A phenylalanine on a strand of the target, a heavy metal-associated domain-containing protein from Pigmentibacter, stood out among the valines, leucines and polar residues of the site. The binder was a 118-residue nanobody.

Target sequence: MFEKLKELFKKDSIENVSVFTLNIEGMNCNSCVNKISKELNSVRVISKYSVFLDKKLVVIEIKDENKIDEVINVINNLGYKVKLLN

Starting nanobody: EVQLVESGGGLVQAGGSLRLSCAASGSTSEYIQQRWYRQAPGKQRELVASIDMFGRINYVDSVKGRFTISRDNAENTLYLQMNSLKPEDTAVYYCWDRQLSTRLPDYWGQGTQVTVSS

Predicted complex (target, then binder):
Amino acid sequence: MFEKLKELFKKDSIENVSVFTLNIEGMNCNSCVNKISKELNSVRVISKYSVFLDKKLVVIEIKDENKIDEVINVINNLGYKVKLLN
Amino acid sequence: EVQLVESGGGLVQAGGSLRLSCAASGSTSEYIQQRWYRQAPGKQRELVASIDMFGRINYVDSVKGRFTISRDNAENTLYLQMNSLKPEDTAVYYCWDRQLSTRLPDYWGQGTQVTVSS
């Protein structure tokens, strides 16, 4: 526990960026992708993301890993069922 | 069904350089993230460097400025350029790959030995 906290508080030398993969049930068309992308573009903690319609996946590079639930909630609120794979 | 093979390890004097390669073969699709890990005798395996599908690179503090992670997408090969090597860099180096799929599989190479003599 303390090791994680110490790493998070190593300022100026480490960028705390994590990559998460979300499975999105109900993302079946390009209009779904556009809707999800529009919402993700407004989420400040997201550095970069890619949407893979054929696999129903979104891969997200996030600035603060503790805020992945915020991203999940944004997509859930659009009416999609989201599962965090990692 | 991805196979990772590391190469480029060996014996080198302190201050020297080595370039490690990790060739990926099999049913390789897009990767989400790739990493170099190392494990010294009697120690736990530690992350050395990572690169994600967006090009973001991270290093452990002890190798910053000395090691460079890179990729050759045409050859599907991950590299680690190691400069200014120190005896404490002595370890077995492993590459690691997480593939883009709903199963999100992780793959490990078998490792390559790096030995830095003083």
């Amino acid at each position: 526990m303390f090791e994680k906290l110490k790493e998070l508080f190593k300022k100026d030398s480490i960028e705390n960026v994590s990559v998460f993969t979300l499975n999105i049930e109900g993302m079946n068309c390009n209009s779904c992708v556009n809707k999800i992308s529009k919402e993700l573009n407004s989420v400040r903690v997201i550095s970069k993301y890619s949407v893979f319609l054929d696999k129903k996946l979104v891969v997200i590079e996030i600035k603060d890993e503790n805020k992945i639930d915020e991203v999940i909630n944004v997509i859930n609120n659009l009416g999609y069922k989201v599962k965090l794979l990692n | 069904e991805v196979q990772l093979v590391e190469s480029g390890g060996g014996l080198v004097q302190a201050g020297g350089s080595l370039r490690l390669s990790c060739a990926a073969s099999g049913s390789t699709s897009e990767y989400i993230q790739q990493r170099w890990y190392r494990q010294a005798p009697g120690k736990q395996r530690e992350l050395v460097a990572s690169i994600d599908m967006f090009g973001r690179i991270n290093y452990v503090d002890s190798v910053k400025g000395r090691f460079t992670i890179s990729r050759d997408n045409a050859e599907n090969t991950l590299y680690l350029q190691m400069n200014s090597l120190k005896p404490e860099d002595t370890a077995v180096y492993y590459c690691w790959d997480r593939q883009l799929s709903t199963r999100l599989p992780d793959y490990w190479g078998q490792g390559t030995q790096v030995t830095v003599s003083s």

All structures and all effects of sequence changes were computed, not measured. Numbering is sequential along each chain rather than by an antibody scheme.

In the starting model, binder M53 and L100 both met that phenylalanine, target F52. Binder F54 lay across the strands, I32 touched target T21 and V59, and L104 reached the target's C-terminal residues. Binder D52 and R56 sat near target E61. Each round began from the parent sequence, the best design up to that point.

## Round 1: D52R/T102Y

Binder D52 in CDR2 rested on target V19, near the like charge of E61, and binder T102 in CDR3 touched target L57. When D52R/T102Y was introduced, the predicted complex was much weaker. No reliable pose emerged. Either larger side chain may have crowded the interface, but the two swaps could not be separated.

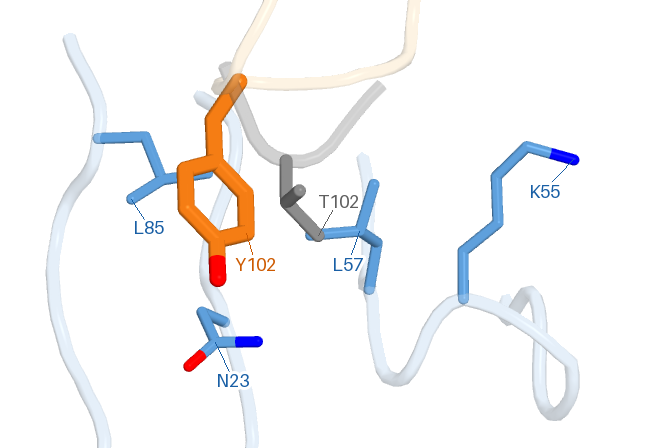
T102Y near target N23, K55, L57 and L85, with the old side chain gray, the new one orange and target residues blue. The close-ups each come from a single predicted structure, whose polar contacts are dashed; the text goes by what most predictions agree on, which may be fewer bonds.

## Round 2: N58D/L100F

Binder N58 in CDR2 had no consistent partner, while L100 in CDR3 nestled against target F52, K55 and L57. Variant N58D/L100F gave a large loss of predicted affinity. The nanobody could not be placed with confidence. A rigid ring may have fitted the leucine's space poorly, or the added negative charge may have been unwelcome.

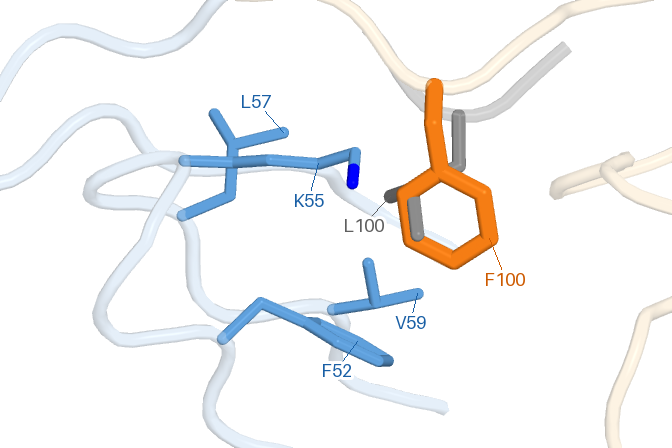
L100F beside target F52, K55, L57 and V59.

## Round 3: F54Q

Binder F54 in CDR2 covered target K48, Y49, S50, V59 and E61. It was changed to glutamine, and the predicted outcome for binding was a steep decline. The complex lost its defined arrangement, probably because a flexible, polar amide could not replace a flat hydrophobic face lying across the strands.

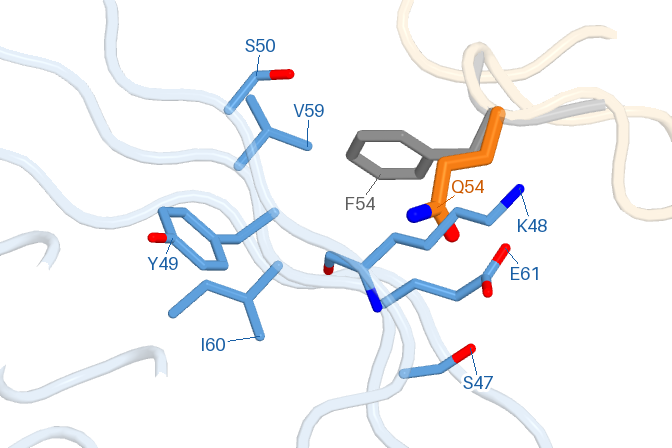
F54Q with target K48, Y49, S50, V59 and E61.

## Round 4: D52E/N58F

Binder D52 lay against target V19, and binder N58 had no lasting contact. D52E/N58F was predicted to weaken binding.

Binder E52 still touched target V19 and still faced the negative charge of target E61, while binder F58 reached target D12. Elsewhere, binder E30 met target F52, and binder F54 gained a backbone hydrogen bond to target K48. However, binder I32 lost target T21, and binder R56 no longer leaned on target E61. The longer acid may have disturbed its neighbours without relieving the repulsion, although the new ring could also have been responsible.

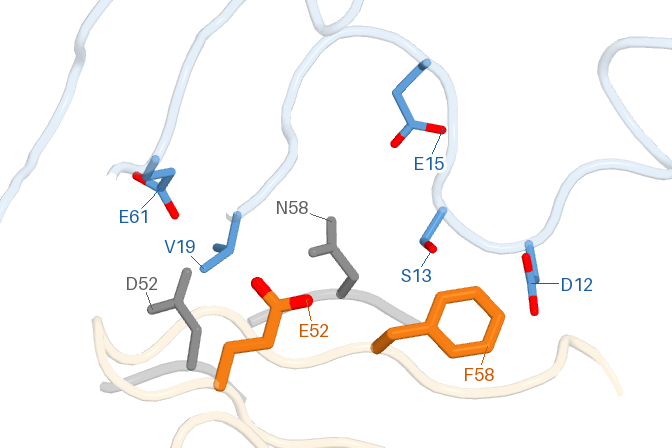
D52E/N58F with target D12, S13, E15, V19 and E61.

## Round 5: F54M

The ring of binder F54 spanned the target strands carrying Y49 and V59. When F54M was introduced, the modelled complex was far weaker, and its geometry was uncertain. Methionine is hydrophobic but narrow and flexible, so hydrophobicity alone seemed insufficient here.

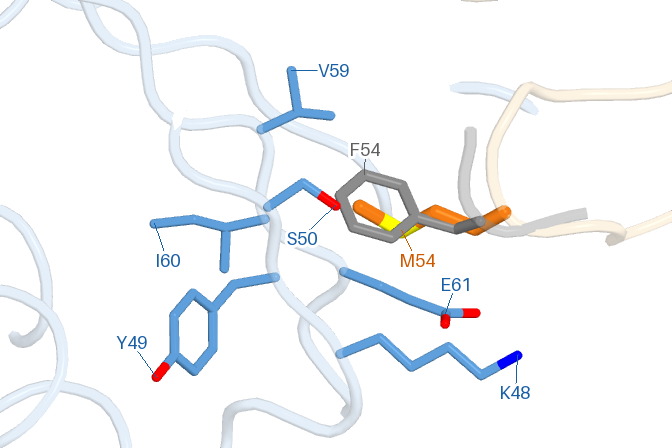
F54M near target K48, Y49, S50, V59 and E61.

## Round 6: D52K/F54Y

Binder D52 touched target V19, and both it and binder F54 lay close to target E61. Variant D52K/F54Y showed a large predicted affinity loss, with no dependable pose. Lysine could in principle have paired with the glutamate, but its length or the tyrosine's hydroxyl may have cost more than any such pairing offered.

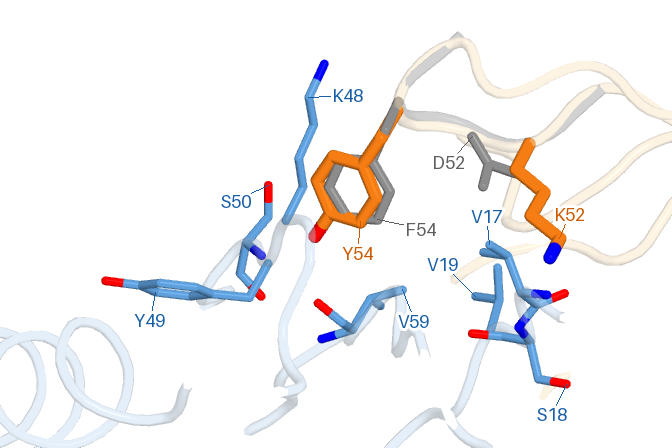
D52K/F54Y with target V17, V19, K48, Y49, S50 and V59.

## Round 7: D52Y/L100W

Binder D52 sat on target V19, and binder L100 on target F52, K55 and L57. Both became bulky aromatics in D52Y/L100W, and the computed outcome was a sharp decline in binding. No trustworthy contacts could be read. Overfilling of either position was a plausible cause.

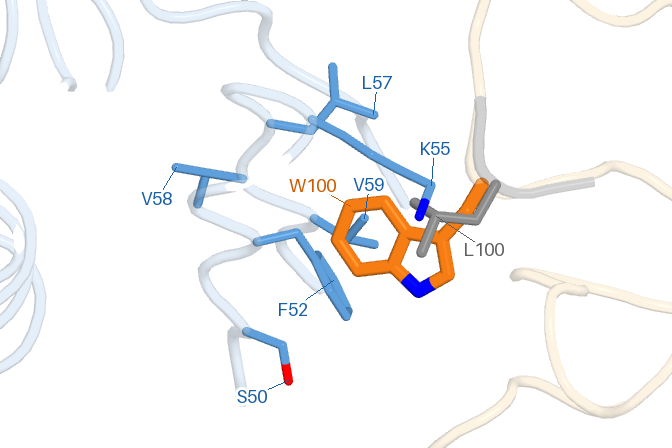
L100W among target S50, F52, K55, L57 and V59.

## Round 8: F54Y

Binder F54, which pressed on target K48 through S50, V59 and E61, was this time swapped for tyrosine alone. F54Y greatly weakened predicted binding. A single added hydroxyl left the pose unresolved, suggesting that the ring's tip had little room or no suitable polar partner. This swap could by itself have accounted for round 6.

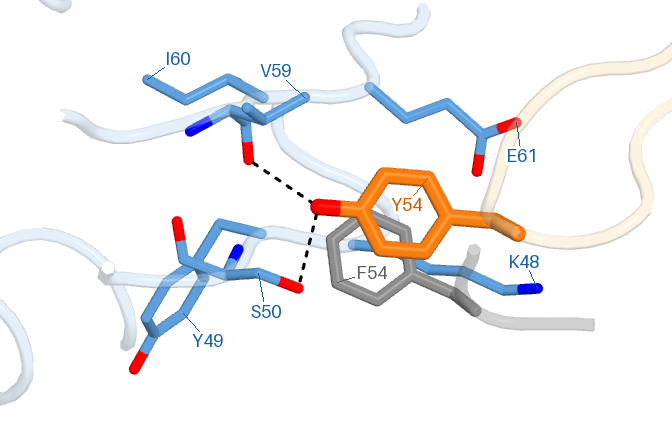
F54Y beside target K48, Y49, S50, V59 and E61.

## Round 9: F54I/S101D

Binder F54 made broad contact with the strands, whereas S101 in CDR3 only grazed target L57 and L85. With F54I/S101D introduced, the predicted complex was much weaker and had no settled orientation. Loss of the ring was the likelier cause, given the single swaps at that position, though a charge beside two leucines may have contributed.

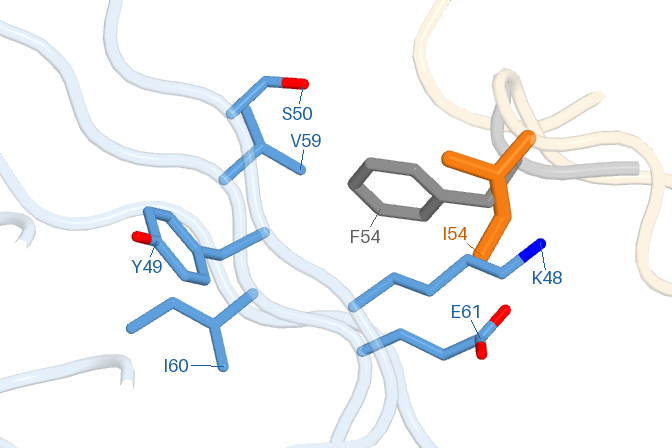
F54I with target K48, Y49, S50, V59 and E61.

## Round 10: L100T/L104Q

In CDR3, binder L100 met target F52, K55 and L57, and binder L104 met target T21, L85 and N86. Variant L100T/L104Q brought a heavy loss of predicted affinity. No convincing pose remained. Making both leucines polar probably stripped the loop of much of its hydrophobic contact, but the share of each was unknown.

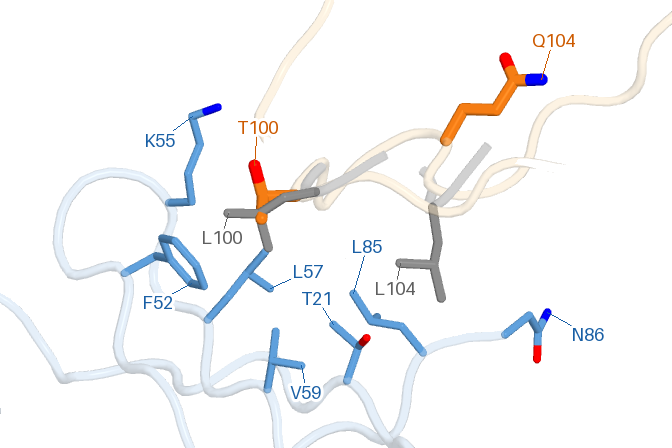
L100T/L104Q with target T21, F52, K55, L57, L85 and N86.

## Round 11: F54L/T102G

Binder F54 lay over the patch around target Y49 and V59, and binder T102 leaned on target L57. The binder was changed by F54L/T102G, and the expected outcome was a severe decline in binding. Its placement became unreliable. Leucine presumably lacked the ring's flat reach, and glycine may also have loosened CDR3.

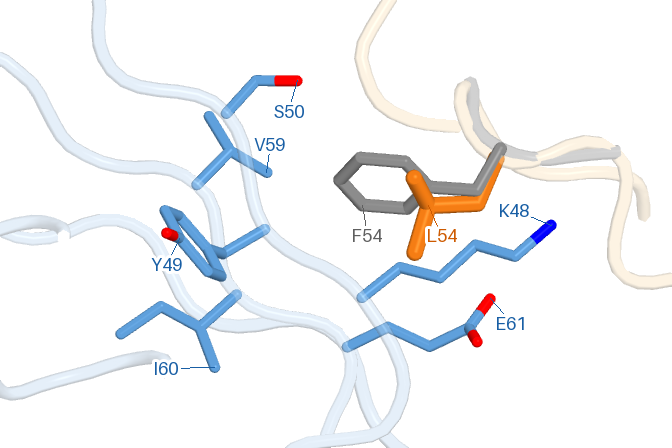
F54L near target K48, Y49, S50, V59 and E61.

## Round 12: M53L/R98E

Binder M53 in CDR2 rested against target F52 and V59, while binder R98 in CDR3 just brushed target N86. M53L/R98E strongly weakened modelled binding. Without a credible pose, the contacts offered no explanation. Either the branched side chain or the charge reversal could have been responsible.

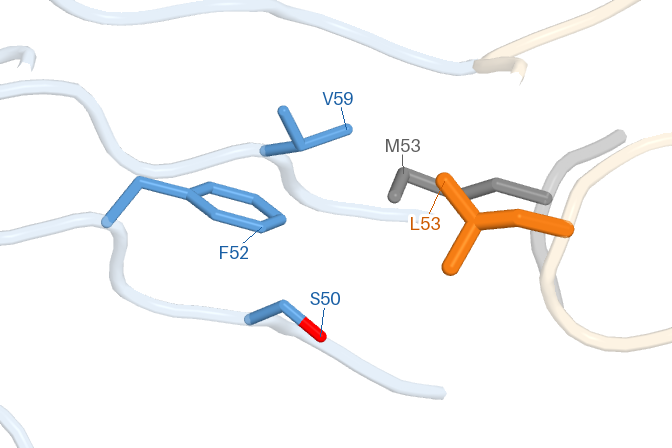
M53L beside target S50, F52 and V59.

## Round 13: L100W

Binder L100, bordered by target F52, K55 and L57, was swapped for tryptophan on its own. When L100W was introduced, the computed complex was far weaker. The pose was again indeterminate. The space seemed suited to a medium aliphatic side chain, a reading consistent with the paired phenylalanine and threonine swaps. Round 7 therefore said little about D52Y itself.

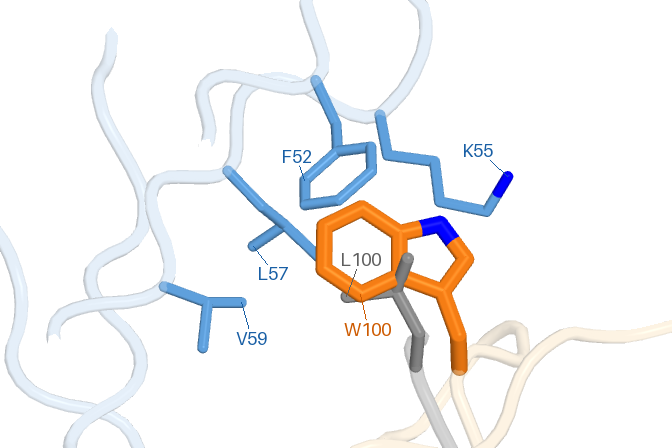
L100W with target F52, K55, L57 and V59.

## Round 14: L104G

Binder L104 lay against target T21, L85 and N86. Variant L104G gave a predicted affinity loss. Glycine kept no regular contact with the target, although binder R98 now settled against target N86. The leucine apparently added useful hydrophobic contact without being essential to the pose. The starting nanobody was still the parent sequence.

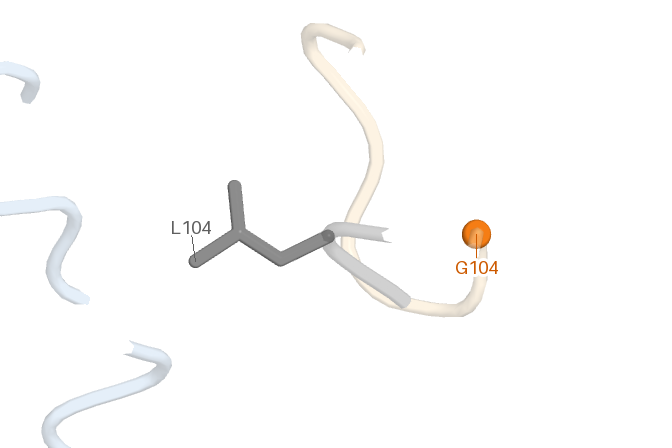
Close-up of L104G in the binder.

## Round 15: N58S/R103S

Neither binder N58 in CDR2 nor R103 in CDR3 had a persistent target contact. Both were changed to serine, and the predicted outcome for binding was an improvement.

Binder S58 now touched target I14, and binder Q33 met target V19, while binder S103 remained unengaged. The smaller side chain at binder position 58 may have let the target's I14 loop approach, but neither swap was tried alone. N58S/R103S became the parent sequence.

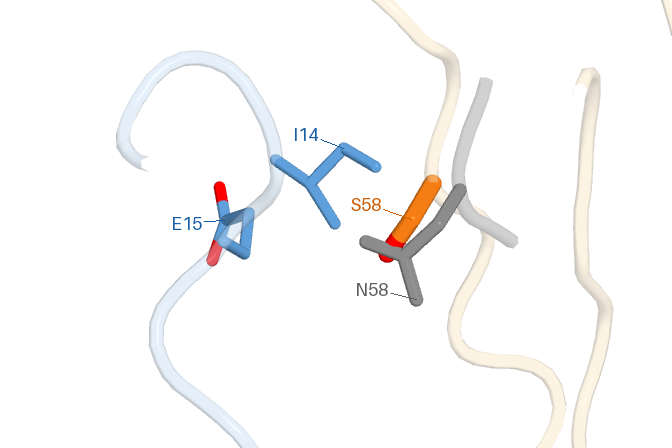
N58S beside target I14 and E15.

## Round 16: D52N

In the new parent sequence, binder D52 still sat on target V19 with its charge near target E61. D52N strengthened predicted binding.

Binder N52 kept the contact with target V19 and formed a hydrogen bond to target E61. Asparagine has almost the shape of aspartate but is neutral and can donate a hydrogen bond, so it probably turned a repulsion into an attraction without adding bulk. The earlier replacements here were all larger, though each had come with a second swap. D52N was carried forward with N58S/R103S.

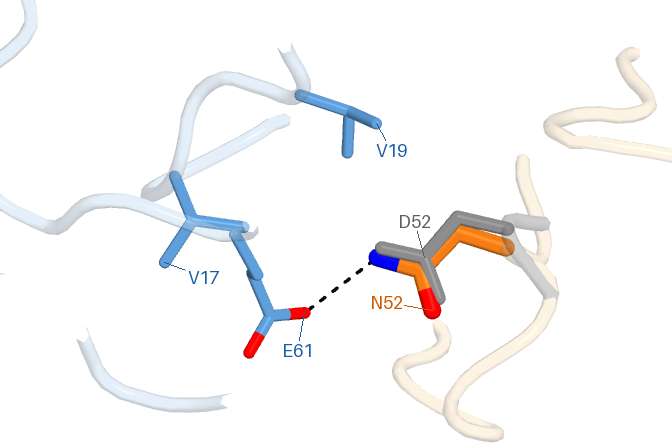
D52N with target V17, V19 and E61.

## Round 17: M53S

Binder M53 bridged target F52 and V59. When M53S was introduced, the predicted complex was much weaker. Serine held no stable contact with the target, and was probably too short and too polar to cover these hydrophobic side chains. The parent sequence kept its methionine.

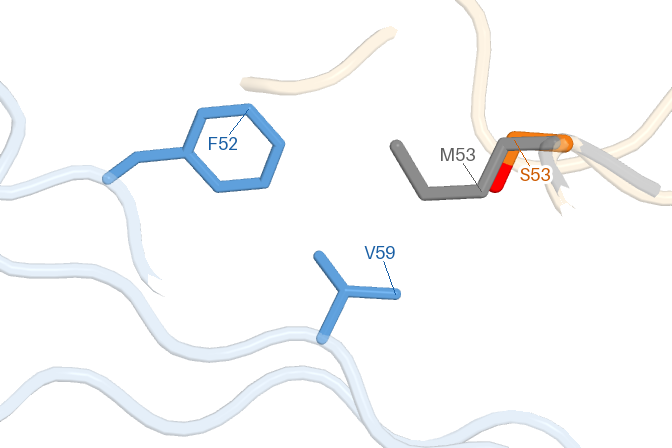
M53S near target F52 and V59.

## Round 18: E30A/R56L

Binder E30 in CDR1 only skimmed target F52. Binder R56 in CDR2 lay along target V17 and E61, and in this parent sequence formed a salt bridge with the glutamate. Variant E30A/R56L showed a loss of predicted affinity.

Binder A30 had no consistent contact. Binder L56 still touched target V17 and E61 but could not form the salt bridge. The missing charge pair was the likeliest cause, although E30A was not ruled out. Neither swap was kept.

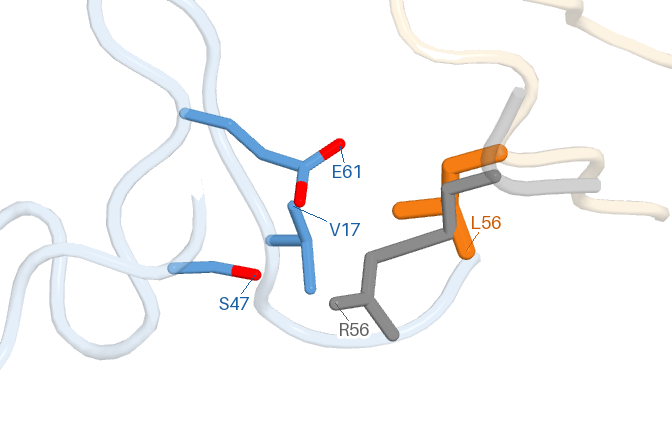
R56L with target V17, S47 and E61.

## Round 19: M53I/T102A

Binder M53 pressed on target F52 and V59, and binder T102 on target L57. The change M53I/T102A was made, and the outcome was essentially no change in predicted binding.

Binder I53 only lightly touched target F52 and V59, as did binder A102 with target L57 and L85. These thinner contacts did not explain the parity, though isoleucine may have preserved hydrophobic cover that serine could not. The parent sequence was retained.

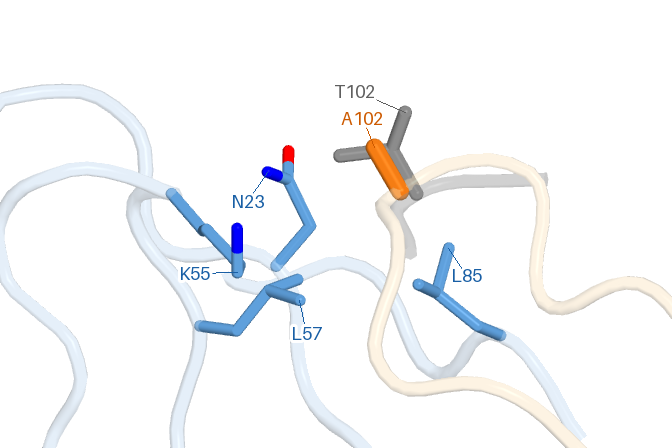
T102A near target N23, K55, L57 and L85.

## The resulting design

The best design was D52N/N58S/R103S, predicted to bind far better than the starting nanobody.

Final sequence: EVQLVESGGGLVQAGGSLRLSCAASGSTSEYIQQRWYRQAPGKQRELVASINMFGRISYVDSVKGRFTISRDNAENTLYLQMNSLKPEDTAVYYCWDRQLSTSLPDYWGQGTQVTVSS

Its interface was modelled with confidence. Alongside the contacts on the strands, it engaged a target loop. Binder R35 formed a salt bridge with target E15, binder S50 hydrogen-bonded to the same glutamate, and binder S58 now rested against it. In the binder's framework, L47 touched target I14 and E15, and binder V60 touched target I14.

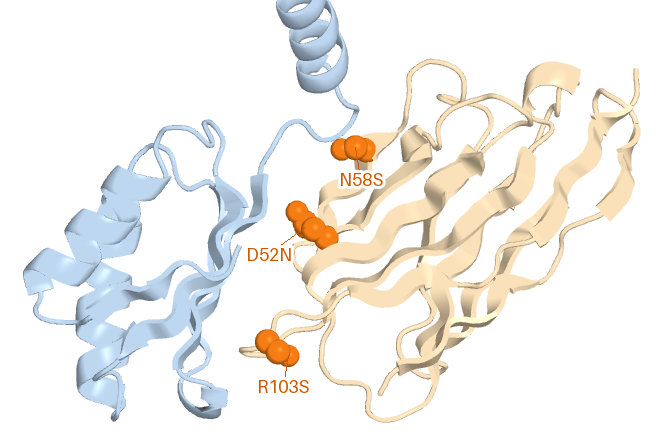
The whole final complex, with the target pale blue, the binder pale orange and side chains that differ from the start as orange spheres.

## What this target wants

The predictions favored closely fitted hydrophobic side chains on the target's strands. Binder position 54 called for phenylalanine, since glutamine, methionine and even tyrosine were each very costly alone. Around target F52, they favored leucine at binder position 100 and a hydrophobic residue at 53, either methionine or, at least alongside T102A, isoleucine. Binder L104 added support near target L85.

Around target E61, the predictions favored a compact, neutral hydrogen-bond donor at binder position 52 and, less certainly, arginine at 56. Serines at binder positions 58 and 103 helped as a pair. The predictions argued against an acid at binder position 52, any of the tested replacements for F54, tryptophan at 100, and trimming 53 or 104 to a residue too small to reach the target.